Shaping a nanobody against the lipoprotein LpqH

The target is LpqH, a lipoprotein of the Mycobacteriaceae. Its site is a face of beta strands, rich in small side chains and bordered by loops that carry charged residues.

The target sequence is: MITTTPASAAPAPPGQSSGTPTETQAVAGGARLTIDGKSEDFKGQLSCTTSAETTNIVISQPTATIAIAMSQDASNVQSVGIGRVDGVSLSFQEHAAGVEAKATKDGNNYEIKGTAIGYDKDNPDKQITESFEIQVTCP

The starting nanobody is: EVQLVESGGGLVQAGGSLRLFCAASGFEVGYYSIAWLRQAPGKRREWVALILVLGIIDYADSVKDRFTISRDNAKNTVSLQMNSLKPEDTAIYFCARPDEGNTLLWGQGTQVTVSS

Backbone model:
């Protein structure tokens, strides 16, 4: 279950990661993001952190963030947030009805795919459901 | 029963502040993306602010830097702090979550009126 701890002092920047992995050479952090079959490179500041219970991956741009929380071994996807990308913001939450997500891990390579529910800013009266795939390599 | 109830609306002078609350029952707000939307007289409904899982937040350009959305999982509420209010912010404000069939579950709304 992904819940935030009660942090009533909200800092200004949303999507800020709690840790930063050691950056390797000039290889930029990022993900290959596919939404409803349309793929793009989502490059930004990559943070991969693993605790005893979870692995968290965050890729941050100034105006958009991809965040993933999963079990330490990637066997269970807990939450995925994507947004705002191309006018849409999407969420997957493990306990929400009507969505699924799976991850595979091969070394430091992760593939997370499933369906997520969200909003299109141009169609505010309707929720949307989109398929997604995120391919990301942690340092 | 799954329900959203908005509160905190009222009359305020331009430049003032107001805080709206969205109380959820029948589900946990932490499991859903929660949106604030508004509908001004004679206008289409527009989204205002969105809080996704994992703390991802997005705002409409017209309210960016003036409005702040936050979520309190312990109280099962989402709030919208509105500062530097303008007459064009006058609207009925709704909170919403995704529902089945590509629809939104809405609250009844709360009126915000900003006088010049």
């Amino acid at each position: 279950m992904i819940t935030t701890t009660p942090a009533s002092a909200a800092p200004a920047p949303p999507g800020q990661s709690s840790g930063t992995p050691t950056e390797t050479q000039a290889v930029a952090g990022g993900a290959r993001l596919t939404i409803d079959g349309k793929s793009e490179d989502f490059k930004g500041q990559l943070s991969c952190t693993t605790s005893a219970e979870t692995t968290n991956i965050v890729i941050s741009q100034p105006t958009a963030t991809i965040a993933i929380a999963m079990s330490q071994d990637a066997s269970n996807v807990q939450s995925v947030g994507i947004g705002r990308v191309d006018g849409v913001s999407l969420s997957f939450q493990e306990h929400a009805a009507g969505v699924e997500a799976k991850a595979t891990k091969d070394g430091n390579n992760y593939e997370i795919k499933g369906t997520a529910i969200g909003y299109d800013k141009d169609n505010p009266d309707k929720q949307i459901t989109e398929s997604f795939e995120i391919q990301v390599t942690c340092p | 029963e799954v329900q959203l109830v908005e509160s905190g609306g009222g009359l305020v002078q331009a430049g003032g502040s107001l805080r709206l609350f969205c109380a959820a029952s029948g589900f946990e707000v932490g499991y859903y993306s929660i949106a604030w939307l508004r509908q001004a007289p004679g206008k289409r409904r527009e989204w205002v602010a969105l809080i996704l899982v994992l703390g991802i937040i997005d705002y409409a350009d017209s309210v960016k830097d003036r409005f702040t959305i936050s979520r309190d999982n312990a109280k099962n509420t989402v709030s919208l702090q509105m500062n530097s209010l303008k007459p064009e912010d006058t609207a009925i404000y709704f909170c919403a979550r995704p529902d089945e069939g590509n629809t939104l579950l809405w609250g009844q709304g709360t009126q915000v009126t900003v006088s010049s």

All structures and binding outcomes here come from computed models of the complex, not from measurement. Numbering runs sequentially along each chain, with no antibody scheme.

At the start, the binder's CDR2 lies across target Ala67, Ala69, Ser79 and Gly81, while its Asp58 and Asp61 form salt bridges with target Arg84. CDR3 covers target Tyr119 and the loop from Asp125 to Gln127. Each round mutates the parent, meaning the best binder so far, and mutations are carried forward only when the variant improves on it.

Round 1 changes tyrosine 31 to leucine, serine 33 to glycine, valine 53 to isoleucine and aspartate 58 to asparagine. With these mutations, predicted affinity falls steeply. The variant has no reliable pose, so the cause must be inferred: glycine cannot make the side-chain hydrogen bond to target Ser91, and neutral asparagine cannot form the salt bridge with Arg84.

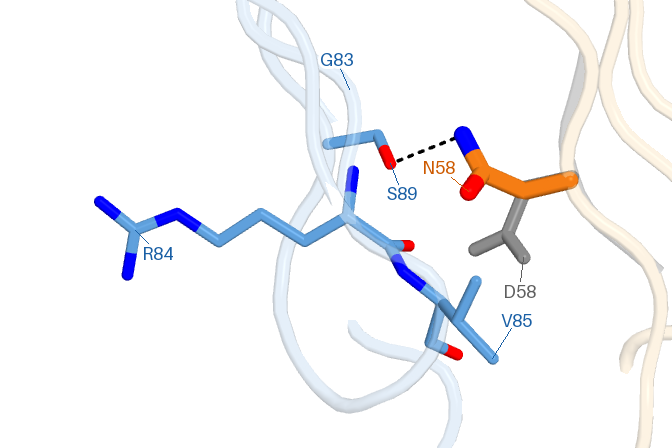
Aspartate 58 to asparagine is shown near target Arg84 and Ser89, with the old side chain gray, the new one orange and target residues blue. Here and below, any dashes link polar atoms that lie close in one sampled model; the text follows the consensus of the predictions, so the two can differ.

Round 2 changes tyrosine 31 to asparagine, glycine 55 to aspartate, isoleucine 57 to leucine and leucine 104 to phenylalanine. Relative to the parent, this makes a better predicted binder, and it becomes the new parent. Phe104 lies against target Tyr119, Asp125, Lys126 and Gln127, as leucine did, and its broad ring may cover them more fully. Asn31 gives up most of tyrosine's contact with target Gln93 and His95, and positions 55 and 57 make no lasting contact. No single mutation can take the credit.

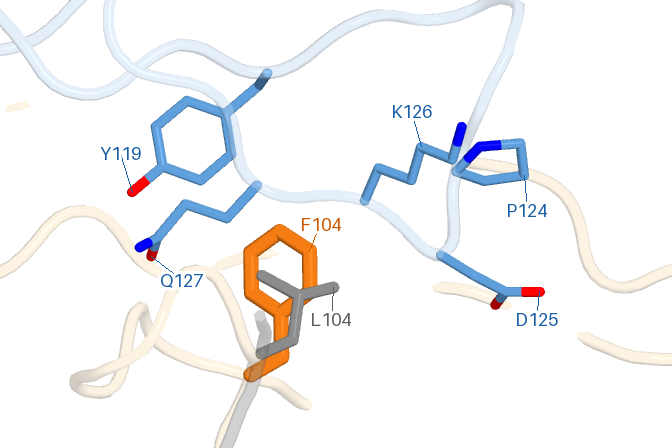
Leucine 104 to phenylalanine is shown beside target Tyr119 and Pro124 to Gln127.

Round 3 changes leucine 52 to valine, isoleucine 56 to threonine, aspartate 58 to leucine and phenylalanine 104 to tyrosine. Following these mutations, modelled binding is greatly reduced. No dependable pose emerges. Plausibly, the shorter residues at 52 and 56 loosen packing on the strands while Leu58 removes a charge partner of target Arg84.

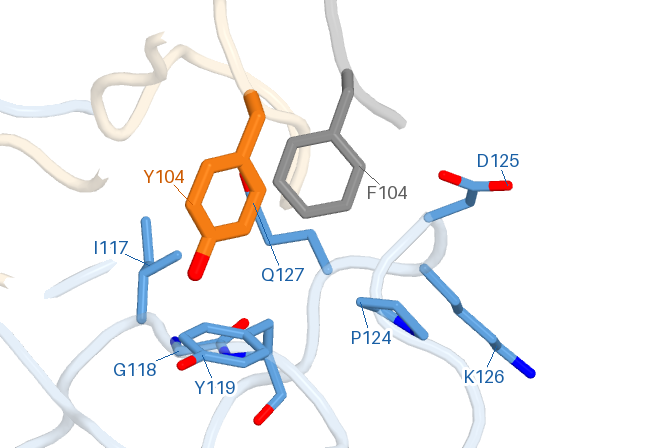
Phenylalanine 104 to tyrosine is shown near target Tyr119, Asp125 and Gln127.

In round 4, where isoleucine 56 goes to valine and aspartate 58 to asparagine, predicted affinity drops. Val56 keeps target Thr65 but loses Ala67 and Gly81. Asn58 trades the salt bridge with target Arg84 and the hydrogen bond to Ser89 for a bond to the Arg84 backbone. Binder Asp61 loses its salt bridge too, so weaker charge pairing is a likely contributor.

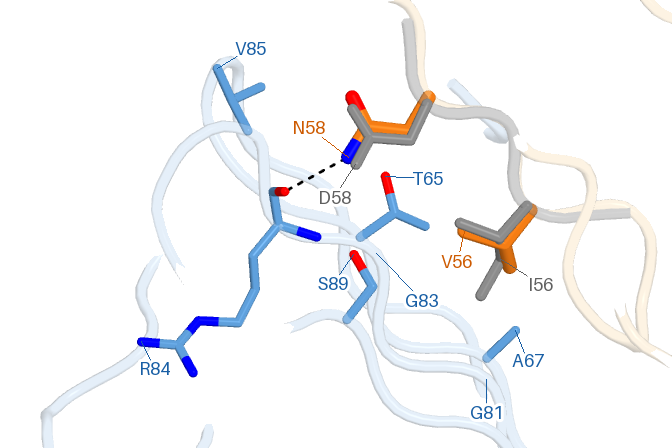
Isoleucine 56 to valine and aspartate 58 to asparagine are shown with target Thr65, Gly81 and Arg84.

Round 5 changes leucine 52 to aspartate, tyrosine 59 to glutamine, glutamate 100 to leucine and phenylalanine 104 to leucine. This makes a far poorer predicted binder than the parent. Leu52 rested on target Ser89 and Tyr119, whereas Asp52 only grazes the strands, probably because a carboxylate is costly to bury without a positive partner. Leu104 retains the ring's neighbours, and positions 59 and 100 have little contact before or after.

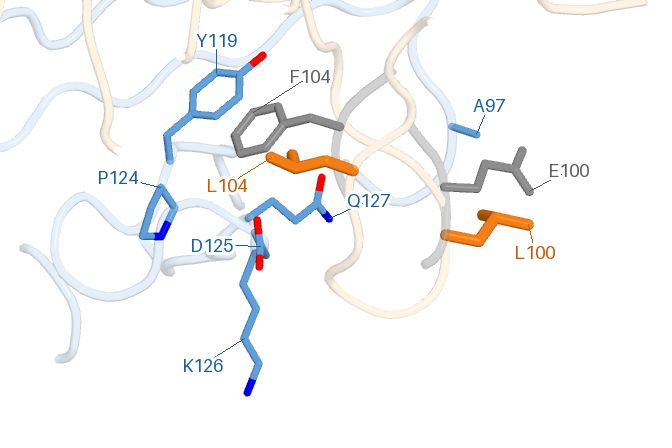
Phenylalanine 104 to leucine and glutamate 100 to leucine are shown with target Ala97, Tyr119 and Gln127.

Round 6 changes leucine 54 to histidine and proline 98 to lysine, after which computed binding is much weaker. Leu54 covered target Ala67, Ile68, Ala69 and Ser79. Histidine gains a hydrogen bond to Ser79 but loses Ile68, and its polar ring may suit this largely nonpolar patch poorly. Lys98 exchanges target Tyr119 for Gln127, while binder Asp99 loses its backbone bond to Gln127.

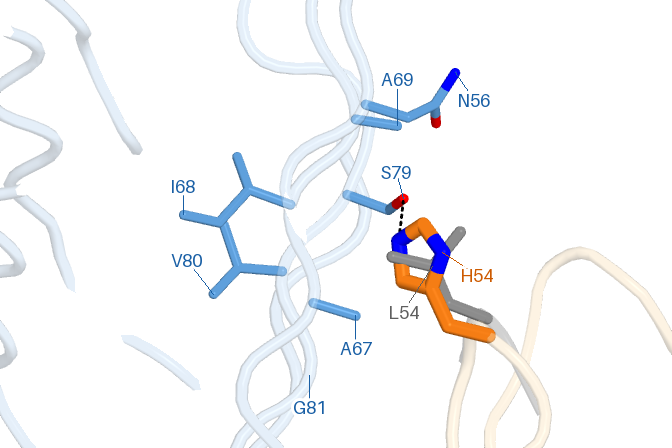
Leucine 54 to histidine is shown over target Ala67, Ile68, Ala69 and Ser79.

In round 7, where serine 33 goes to leucine and valine 53 to glutamine, expected affinity declines. Leu33 still touches target Ser91, but has no hydroxyl to bond with it and loses Tyr119. Gln53 now hydrogen bonds to target Ser91 and leaves Gln93 for Ser79. The binder also shifts, perhaps to accommodate the larger side chains.

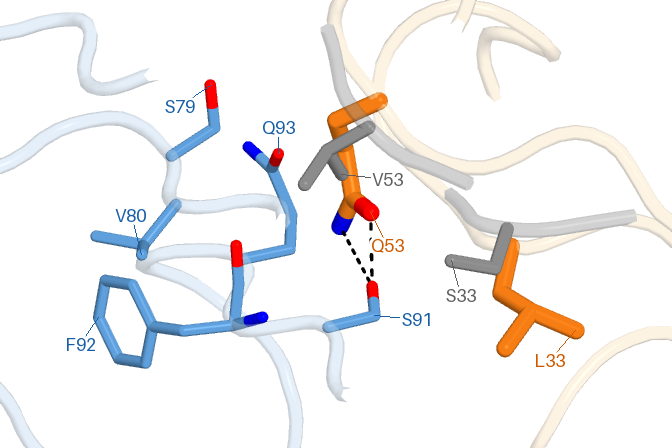
Valine 53 to glutamine and serine 33 to leucine are shown near target Ser79 and Ser91, with the parent overlaid on the new pose.

Round 8 changes leucine 52 to threonine and asparagine 102 to arginine. Compared with the parent, the result is predicted to be a much poorer binder. Thr52 touches target Ser91 in place of Ser89 and Tyr119, and binder Ser33, Val53 and Pro98 each lose some packing. Arg102 skims target Gln127 and Thr129 as asparagine did, so the smaller, more polar residue at 52 is the likelier cause.

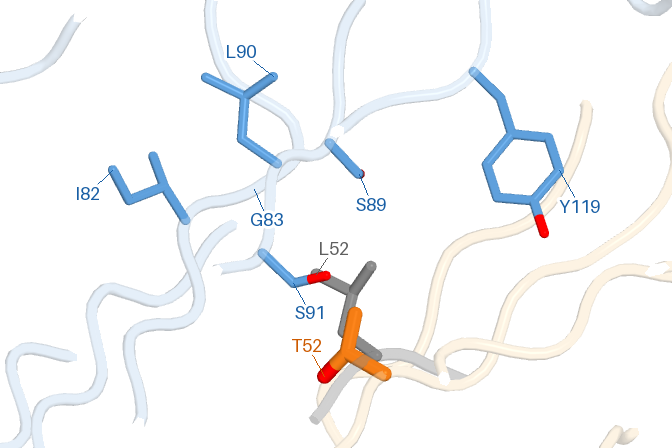
Leucine 52 to threonine is shown beside target Ser89, Ser91 and Tyr119.

Round 9 changes leucine 50 to phenylalanine and leucine 54 to isoleucine. Following this pair, predicted binding is sharply reduced. In the parent, Leu50 meets target Tyr119 and Leu54 covers the patch around Ala67, but the variant cannot be placed reliably. Both replacements are hydrophobic, which suggests that shape matters at one or both positions.

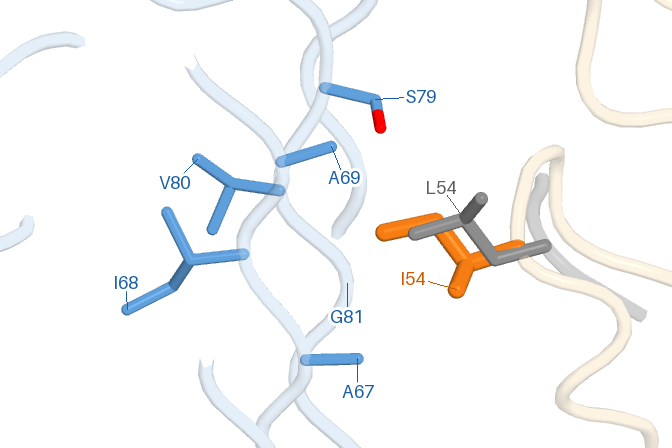
Leucine 54 to isoleucine is shown near target Ala67, Ala69 and Ser79.

Round 10 changes serine 33 to proline, leucine 50 to phenylalanine, proline 98 to leucine and phenylalanine 104 to asparagine. With these in place, modelled affinity falls. The binder moves, and although Leu98 keeps target Tyr119, Phe50 leaves it for Ser89. Pro33 loses the hydrogen bond to target Ser91, and Asn104 merely brushes Gln127. Thinner packing around the target tyrosine probably contributes.

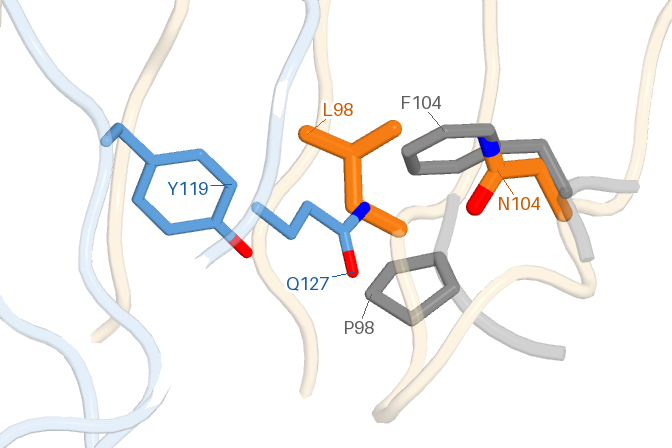
Phenylalanine 104 to asparagine and proline 98 to leucine are shown with target Tyr119 and Gln127, the parent overlaid on the new pose.

In round 11, valine 53 to asparagine and leucine 54 to tyrosine make a poorer predicted binder than the parent. Asn53 leaves target Ser91 and Gln93 to hydrogen bond with Ser79. Tyr54 keeps target Ala67, reaches Val58 and bonds to Asn56, but gives up Ile68, Ala69 and Ser79. Binder Asp61 also loses its salt bridge. New hydrogen bonds must compete with water, and here they apparently do not repay the losses.

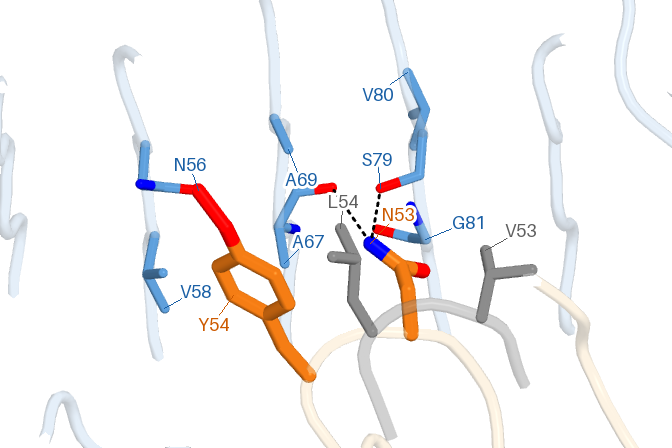
Leucine 54 to tyrosine and valine 53 to asparagine are shown with target Asn56, Val58, Ala67 and Ser79.

Round 12 changes serine 33 to tyrosine, leucine 50 to asparagine, tyrosine 59 to serine and aspartate 99 to glutamate. Afterwards, computed binding is greatly diminished. Tyr33 lies against target Ser91, Gly118 and Tyr119 without serine's hydrogen bond, and Asn50 no longer reaches Tyr119. Contacts at 59 and 99 are unchanged, so suspicion falls on bulk at 33 and lost nonpolar packing at 50.

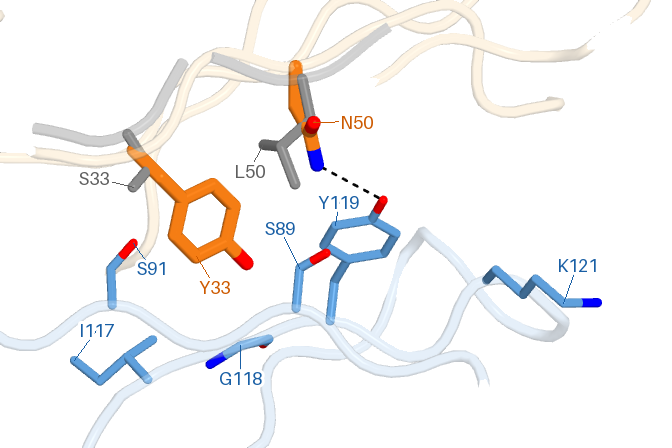
Serine 33 to tyrosine and leucine 50 to asparagine are shown near target Ser89, Ser91 and Tyr119.

Round 13 changes asparagine 31 to tyrosine, leucine 50 to histidine, leucine 52 to isoleucine and asparagine 102 to tryptophan. Where these are made, predicted affinity drops a long way. Tyr31 regains target Gln93 and His95, and Trp102 settles on Thr129. However, His50 and Ile52 both lose target Tyr119, the former meeting Ser89 and the latter Gly81 and Ser91. Extra contact at the rim does not seem to offset a disturbed centre.

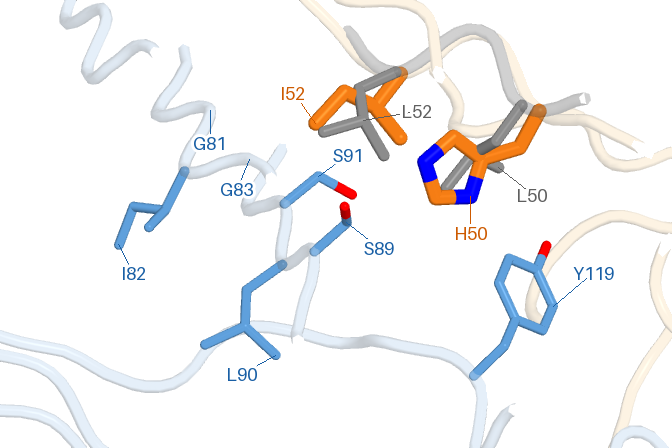
Leucine 52 to isoleucine and leucine 50 to histidine are shown with target Gly81, Ser89, Ser91 and Tyr119.

In round 14, valine 53 to phenylalanine and aspartate 58 to asparagine make a much poorer modelled binder than the parent. The pose changes as Phe53 moves from target Ser91 and Gln93 onto Ala67, Ala69 and Ser79. It appears to crowd binder Leu54, which loses target Ile68 and Ala69. Asn58 keeps the bond to target Ser89 but again forfeits the salt bridge.

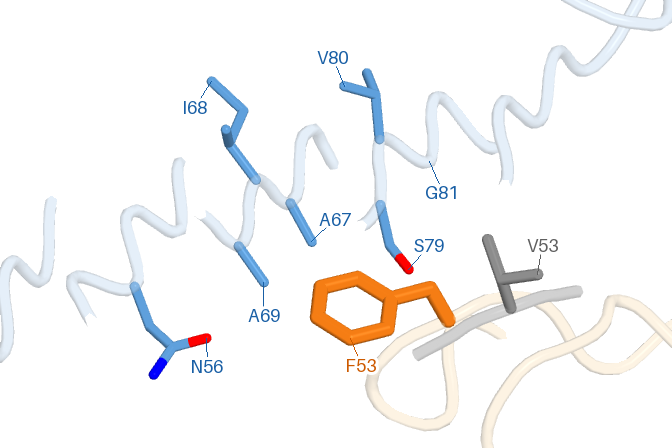
Valine 53 to phenylalanine is shown near target Ala67, Ala69 and Ser79.

Round 15 changes valine 53 to methionine and aspartate 99 to glycine. Following these mutations, predicted binding is enhanced, and both pass into the new parent. Met53 keeps contact with target Gln93 and makes a backbone hydrogen bond to Ser91, which binder Leu52 now touches. Gly99 preserves the backbone bond to target Gln127, and binder Gly101 gains one. Flexible methionine may fit the strand more easily, or glycine may help CDR3 settle, but the two effects cannot be separated.

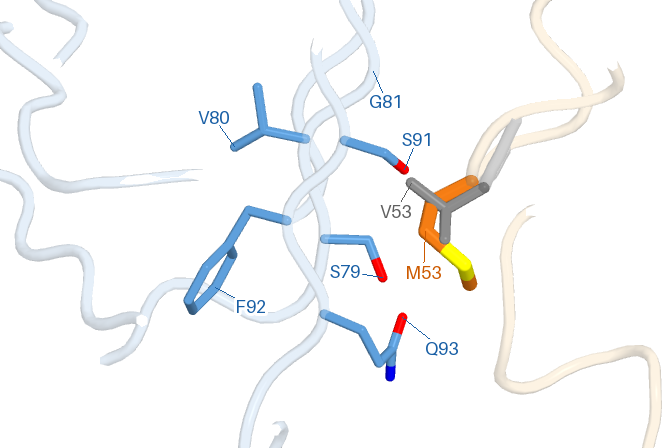
Valine 53 to methionine is shown beside target Ser79, Ser91 and Gln93.

In round 16, where isoleucine 34 goes to valine and isoleucine 56 to valine, predicted affinity climbs, and the variant becomes the parent. Position 34 gains faint contact with target Tyr119, and the hydrogen bond from binder Ser33 switches from target Ser91 to Tyr119. Val56 holds target Thr65 and Gly81 but loses Ala67. These small changes do not clearly explain the gain. Val56 also appeared in round 4, which strengthens the suspicion against Asn58 there.

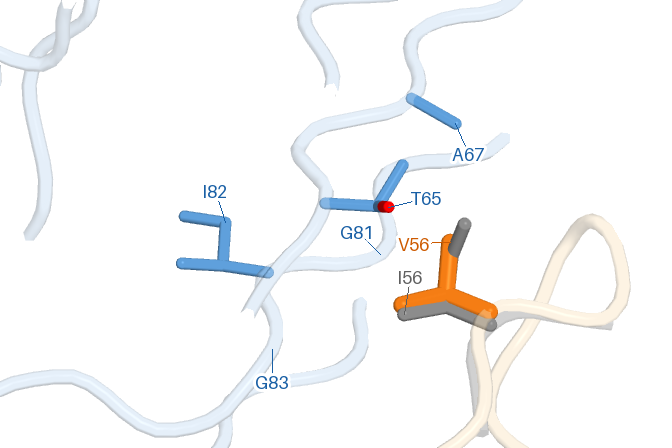
Isoleucine 56 to valine is shown over target Thr65, Ala67 and Gly81.

In round 17, leucine 52 to arginine and methionine 53 to leucine make a far poorer predicted binder than the parent. There is no trustworthy pose to inspect. A long, charged arginine probably fits badly where leucine lay against target Ser91 and Tyr119, although Leu53 may also contribute.

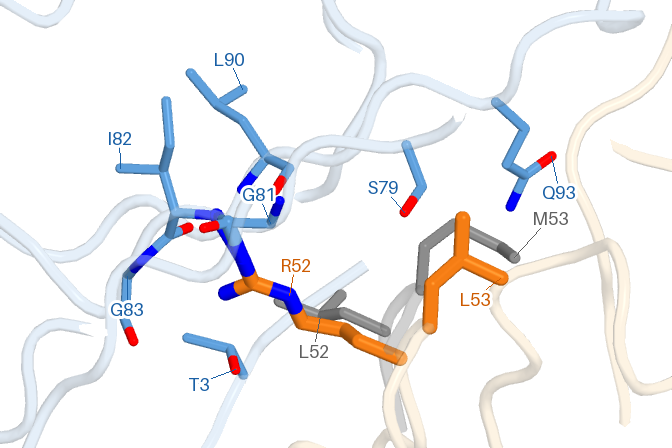
Leucine 52 to arginine and methionine 53 to leucine are shown with target Gly81, Leu90 and Gln93.

Round 18 changes leucine 52 to glutamate, leucine 54 to glycine, valine 56 to isoleucine and phenylalanine 104 to glycine. After these mutations, modelled binding is severely reduced. The binder's placement is again uncertain. The glycines remove the side chains covering the target's Ala67 patch and Asp125 loop, and glutamate brings charge into close packing, any of which could be costly.

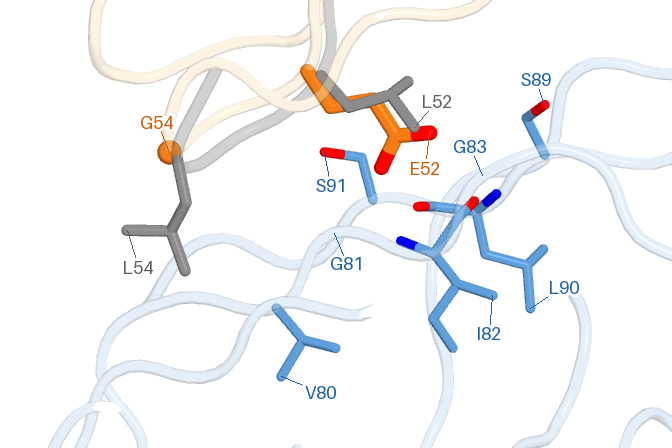
Leucine 52 to glutamate and leucine 54 to glycine are shown near target Gly81, Ser89 and Ser91, with the variant overlaid on the parent's pose.

The best design overall comes from round 16. It carries Asn31, Asp55, Leu57 and Phe104 from round 2, Met53 and Gly99 from round 15, and its own Val34 and Val56. Its interface is modelled with confidence, and it is predicted to bind far better than the starting nanobody.

Its sequence is: EVQLVESGGGLVQAGGSLRLFCAASGFEVGNYSVAWLRQAPGKRREWVALILMLDVLDYADSVKDRFTISRDNAKNTVSLQMNSLKPEDTAIYFCARPGEGNTFLWGQGTQVTVSS

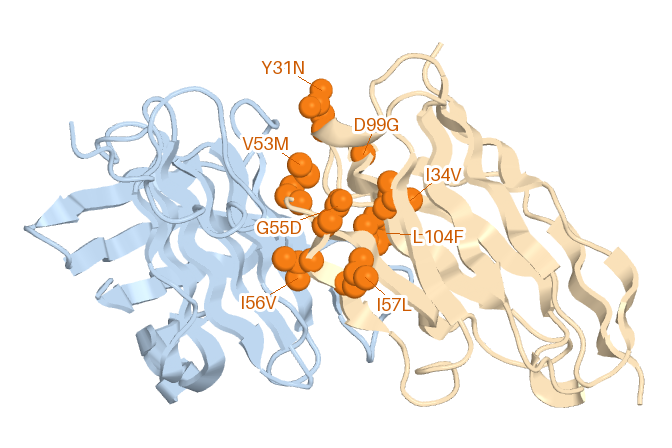
The final complex shows the target in pale blue and the binder in pale orange, with side chains that differ from the start as orange spheres.

The predictions favor a binder that lays aliphatic side chains on the target's strands: Leu50 and Leu52 against target Tyr119, Leu54 over Ala67 to Ala69, and Val56 by Thr65 and Gly81. They also favor a small hydrogen-bonding serine at 33, methionine at 53, Pro98 against target Ile117, and Phe104 across target Tyr119 and the adjoining loop, with the CDR3 backbone bonding to Gln127. Charge is best placed where it has a partner, as with binder Asp58 and Asp61 at target Arg84, and binder Arg45 at target Asp125.

The predictions disfavor neutralizing Asp58, enlarging Ser33, shrinking Phe104, or replacing the leucines at 50, 52 and 54, even with other hydrophobic residues. Because every round combines mutations, these preferences are inferences. Taken together, they favor preserving the close packing around target Tyr119 and the alanine patch over trading it for new hydrogen bonds or contacts at the rim.